Biochemist: The target is the C1q domain of bovine collagen alpha-1(X): TGMPVSAFTVILSKAYPAIGTPIPFDKILYNKQQHYDPRTGIFTCKIPGIYYFSYHIHVKGTHAWVGLYKNGTPVMYTYDEYIKGYLDQASGSAVIDLTENDQVWLQLPNAGSNGLYSPEYVHSSFSGFLVAPM

The starting minibinder has 69 residues: SLALVERQIRDAEEQLAKVERHSSGLSPEEKEEILRVLRDALRQAKALRKYLRNNPGGESFLEFFFFLR

Computed backbone of the complex, before any changes:
Amino acid sequence: TGMPVSAFTVILSKAYPAIGTPIPFDKILYNKQQHYDPRTGIFTCKIPGIYYFSYHIHVKGTHAWVGLYKNGTPVMYTYDEYIKGYLDQASGSAVIDLTENDQVWLQLPNAGSNGLYSPEYVHSSFSGFLVAPM
Amino acid sequence: SLALVERQIRDAEEQLAKVERHSSGLSPEEKEEILRVLRDALRQAKALRKYLRNNPGGESFLEFFFFLR
């Protein structure tokens, strides 16, 4: 009570999103403050502070390289090699300080490693929340 | 707070090891870019962990970030 809240958990409904742009995790599990925009895939900081972000991806069909970006600068990468006949999972996380209007998103930087899988029943997800306001 | 930083450290260390061992889908330049970002992330997370261990009270996160800026 009285503590500010900024949190989201979103799910990708379609596999193999476009490379080179923020990935729009379009299915909302939680996004009450609407600081995450599921159409653009971008989280915008409205409450300055320390945040925790995590993501969990499934890999199928080819290798996957996912980046967590802050204002266009990668702050964490996750790479996973696909082994034919297997569905694999990889994850990453980061504690990040943010000021108002800073933007955070996930992106596939490379076409050769775009195997981000997320069909209807096997979800890749992205979450974040405010740990401590500034 | 410390638990979240420990998670970040484990994730980065696991990724470093994985990329060193399994990078056939990456050019040498792509591999080096991934390693650079992971090493920077790991260095920063370890510094934060050390700070939190040495300053278990109060507003440790805020003091760490102000100090590093």

Where do they meet?

Structural biologist: Mostly along the target's strands. Binder helix 1 runs from target Y52 and F129 to D80, and the following loop meets target E81. Helix 2 covers target W65 and P74 through Y77, while helix 3 lies against target I50, V95 and M134. All structures and binding effects here are computed, not measured.

Biochemist: What do the binder mutations Q8Y, K18R and S23Y do?

Structural biologist: Predicted binding is about the same, so the start remains the running best. Y8 trades a hydrogen bond to target V95 for broader packing, R18 keeps the salt bridge to target D80, and Y23 lies along target Y79 through E81. Losses at neighbouring binder residues may offset the gains.

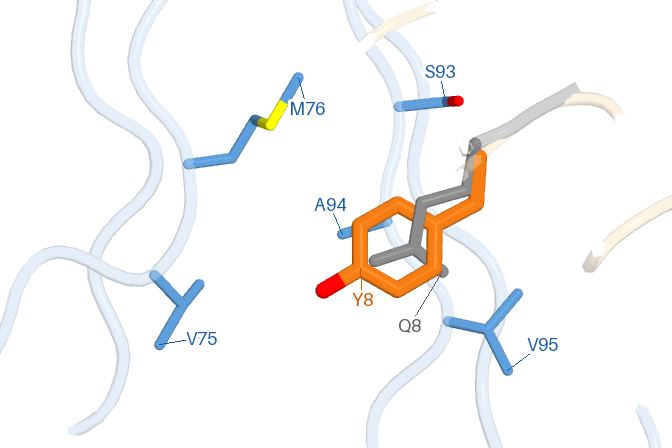
Q8Y near target S93, A94 and V95, with the old side chain gray, the new one orange and target residues blue. Dashes in these pictures mark polar contacts in a single prediction; the text follows the consensus of the predictions, so the two can differ.

Biochemist: And S1Q with F66R?

Structural biologist: The modelled interaction hardly changes, and neither is kept. Binder position 1 only grazes target V131 either way. R66 gives up target M134, and binder R69 loses its salt bridge to target D97, suggesting neither contact is essential.

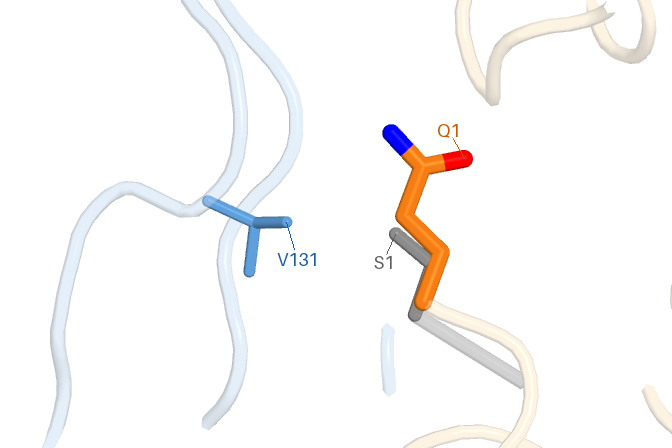
S1Q beside target V131.

Biochemist: What about Q8S, S24R and V37M?

Structural biologist: Predicted binding stays level, so the start stands. S8 and R24 lose hydrogen bonds to target V95 and E81, respectively. M37 covers the same target stretch as valine, P74 through Y77, so a longer hydrophobic side chain seems to fit.

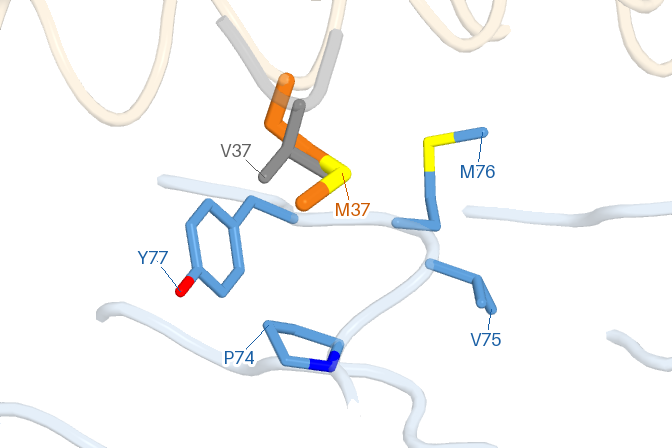
V37M against target P74, V75, M76 and Y77.

Biochemist: How does the mutant with F61I and R69Q fare?

Structural biologist: It is predicted to strengthen binding and becomes the running best. F61 touches target I50, V95 and V131, whereas I61 keeps only I50, and Q69 drops the salt bridge. However, binder L62 now reaches target A132, and binder F65 reaches target V95. The smaller isoleucine may let helix 3 settle better, though neither mutation is tested alone.

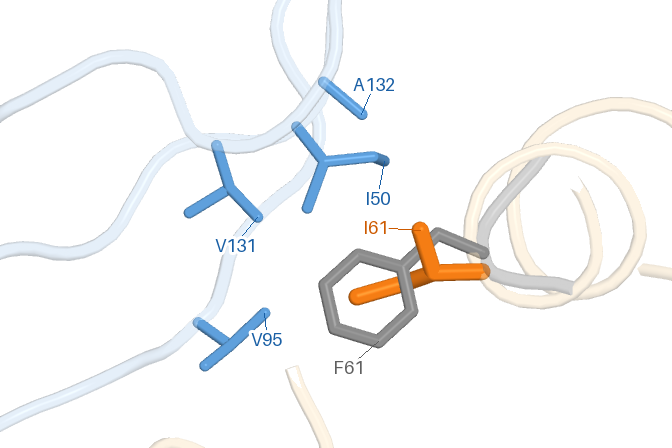
F61I with target I50, V95, V131 and A132.

Biochemist: On that background, what of Q8A, E32Q and F66R?

Structural biologist: They leave predicted binding much as it is and are not kept. A8 loses the hydrogen bond to target V95, and binder position 32 makes no lasting contact. In the running best, F66 touches target G49, I50, D97 and M134; R66 retains only M134, at little apparent cost.

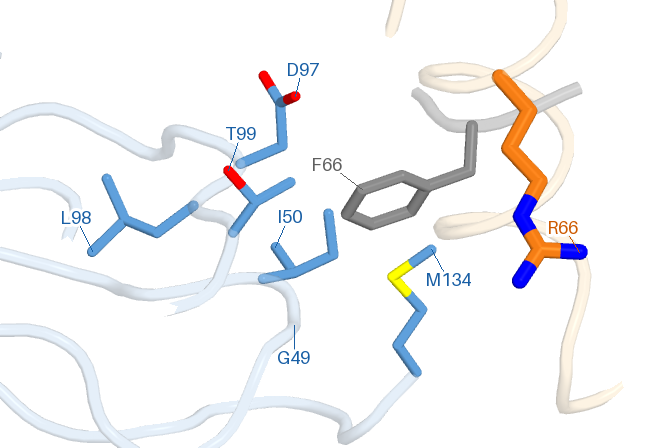
F66R near target G49, I50, D97 and M134.

Biochemist: And R7Q, E30N and L38V?

Structural biologist: The modelled interaction gets stronger, and all three carry forward. Q7 stays peripheral, while N30 keeps target W65 but loses a hydrogen bond to target N110. V38 nestles against target M76 and Y77, which leucine only brushes. A compact side chain may seat helix 2 more closely, but the credit belongs to the set.

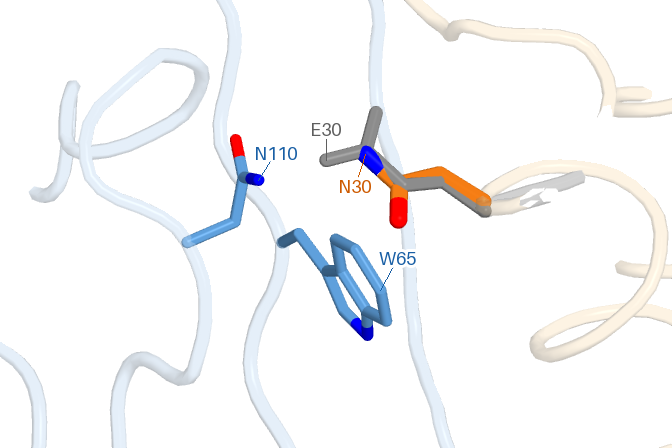
E30N beside target W65 and N110.

Biochemist: What happens with A17D, N54E and L62V?

Structural biologist: There is no appreciable predicted change, so the running best holds. Neither new acidic residue engages the target. V62 keeps target M134 but loses A132 and P133; a new hydrogen bond from binder Q69 to target D97 may compensate.

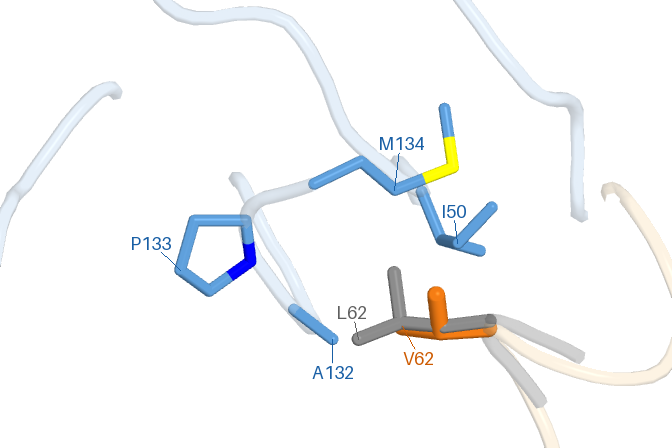
L62V near target I50, A132, P133 and M134.

Biochemist: And L62A with F66R?

Structural biologist: The pair is predicted to weaken binding slightly and is dropped. Both positions now touch only target M134, giving up contacts that include target I50, A132 and P133. Removing two large hydrophobic side chains together probably leaves this patch less well covered.

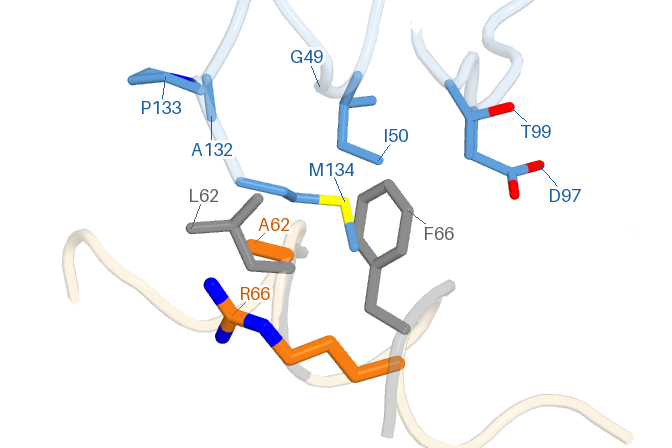
F66R and L62A with target I50, D97, A132, P133 and M134.

Biochemist: How about V38L and L62I?

Structural biologist: The modelled interaction gets weaker, so neither stays. The restored L38 again only skims target M76 and Y77, while I62 exchanges target P133 for I50. That fits a preference for valine at binder position 38, although I62 could contribute.

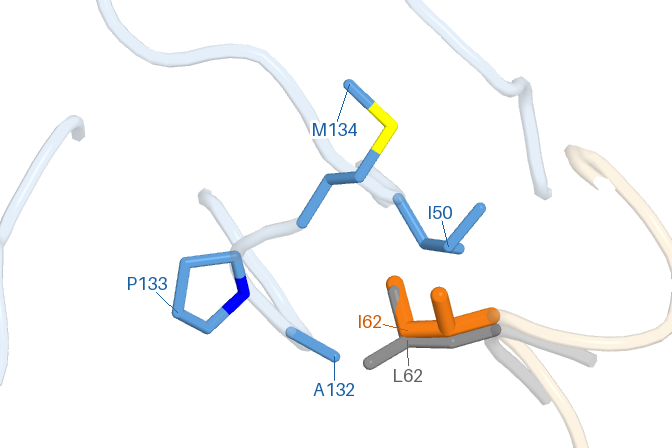
L62I among target I50, A132, P133 and M134.

Biochemist: What do V37A, V38L and I61F give?

Structural biologist: Much weaker predicted binding, and the mutant is discarded. A37 keeps target Y77 but loses P74, V75 and M76, and L38 loosens contact with the same strand. F61 regains target V95. Poorer packing under helix 2 is a plausible cause, though the reversal at binder position 61 may also matter.

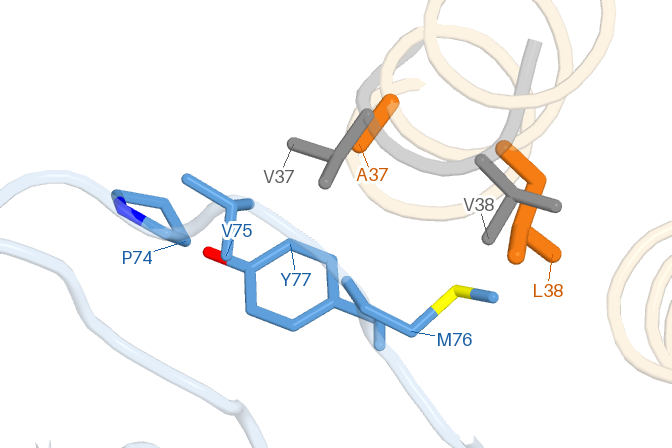
V37A and V38L facing target P74 through Y77.

Biochemist: And Q8F, Q15G and I34M?

Structural biologist: These are predicted to weaken binding greatly, leaving the running best in place. G15 loses glutamine's contacts with target T78 and Y79, including a hydrogen bond to the backbone, and glycine also tends to destabilize helices. F8 cannot hydrogen-bond to target V95 and instead touches M76 and S93. M34 keeps isoleucine's aromatic partners and adds target T78. Q15G looks the likeliest cause, but it is not isolated.

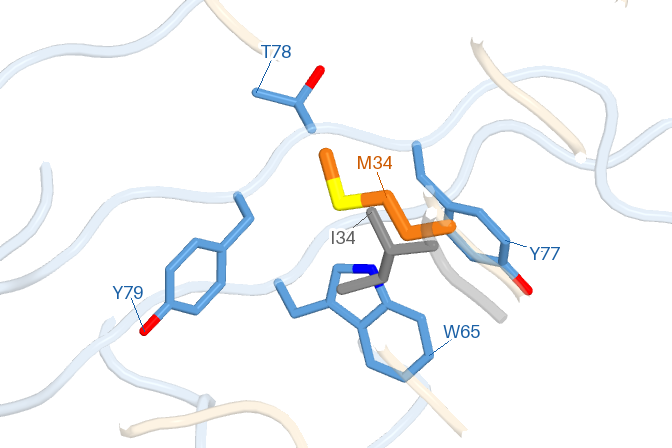
I34M with target W65, Y77, T78 and Y79.

Biochemist: What about Q8A with F66K?

Structural biologist: Modelled binding is essentially unchanged, and neither is adopted. A8 loses its hydrogen bond and K66 has no stable target contact, while binder L48 gains target V95 and binder L62 gains target I50. Binder Q8 and F66 again seem dispensable.

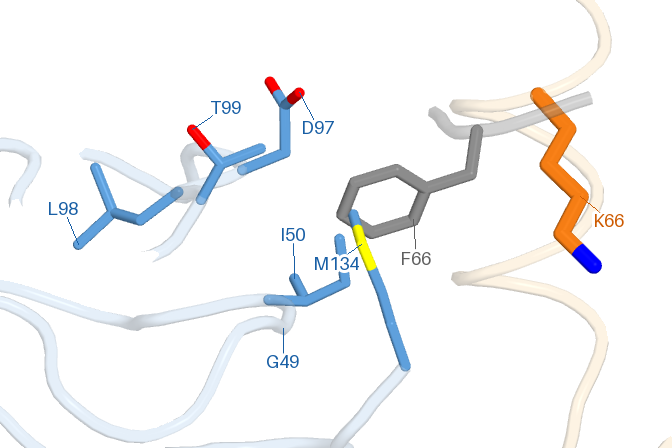
F66K near target G49, I50, D97 and M134.

Biochemist: And A12Y, H22Y and F66W?

Structural biologist: The modelled interaction gets far weaker, so these are set aside. Where alanine only grazes target M76, Y12 presses against it and hydrogen-bonds to target S93, but binder L4 and Q8 lose existing contacts. Y22 keeps target E81, and W66 loses phenylalanine's contacts. Since other mutants shed those cheaply, bulk at binder position 12 may be displacing helix 1.

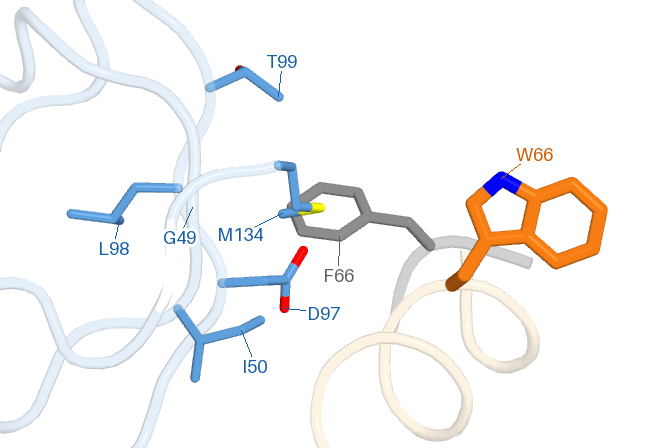
F66W with target G49, I50, D97 and M134.

Biochemist: What comes of G25K, A41N and F67M?

Structural biologist: They are predicted to strengthen binding slightly, giving a new running best. K25 keeps the backbone hydrogen bond to target E81 and adds packing against target H63 and E81. Unlike alanine, N41 hydrogen-bonds to the target backbone at V75 and S93, and it rests against M76. Binder position 67 stays off the interface. The added contacts may explain the gain, tempered by losses at binder D11, H22 and F66.

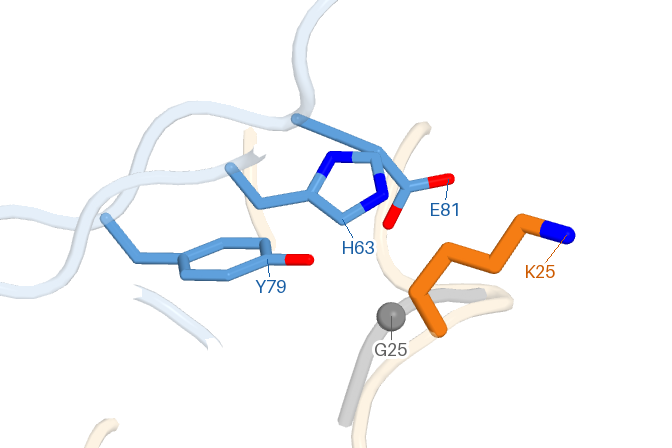
G25K beside target H63, Y79 and E81.

Biochemist: And D11Y, N30I and N41Q?

Structural biologist: Predicted binding is far weaker, and none is kept. In the running best, binder D11 and N41 both hydrogen-bond to target S93, and binder N30 touches target W65. The mutant cannot be placed reliably, so its contacts offer no explanation.

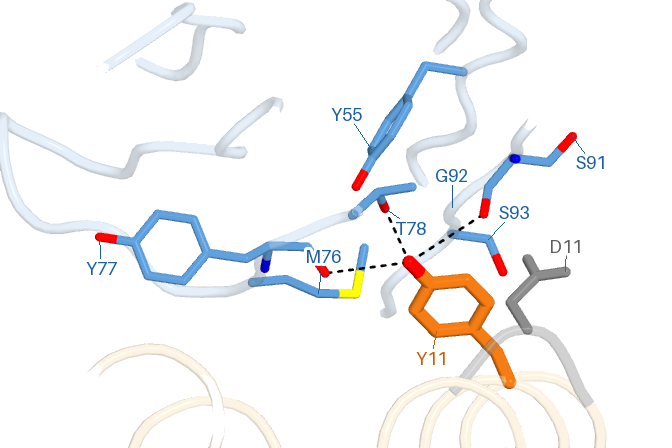
D11Y near target M76, S91, G92 and S93.

Biochemist: Which design is best overall?

Structural biologist: The one carrying R7Q, G25K, E30N, L38V, A41N, F61I, F67M and R69Q. It is predicted to bind far more strongly than the start, with a confidently modelled interface. Its sequence is: SLALVEQQIRDAEEQLAKVERHSSKLSPENKEEILRVVRDNLRQAKALRKYLRNNPGGESILEFFFMLQ

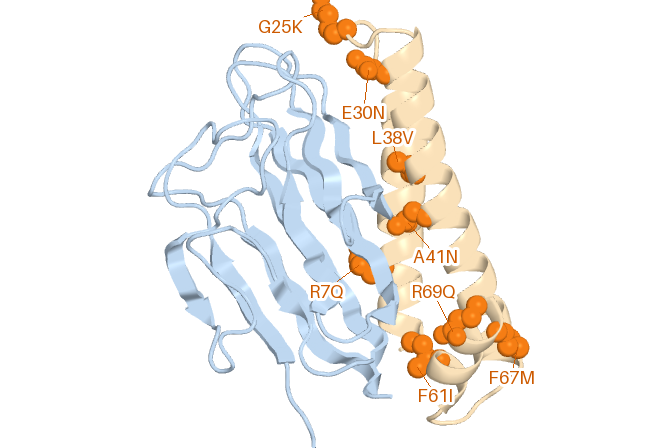
The final complex, with the target pale blue, the binder pale orange and side chains that differ from the start as orange spheres.

Biochemist: So what does this target want from a binder?

Structural biologist: The predictions favor hydrophobic side chains at binder positions 34, 37 and 38, covering target W65, M76, Y77 and Y79, with more than alanine at 37 and compact valine at 38. Around them, they favor polar groups that hydrogen-bond to the target's strands, as binder D11, Q15 and N41 do, and a loop whose backbone meets target E81. On helix 3, binder I61, L62 and F65 cover the nonpolar patch around target I50, while position 66 tolerates lysine or arginine.

Because the mutations come in groups, these preferences are inferences. The predictions argue against glycine at binder position 15, alanine at 37, leucine at 38, stripping 62 and 66 together, and the combinations that put tyrosine at 11 or 12.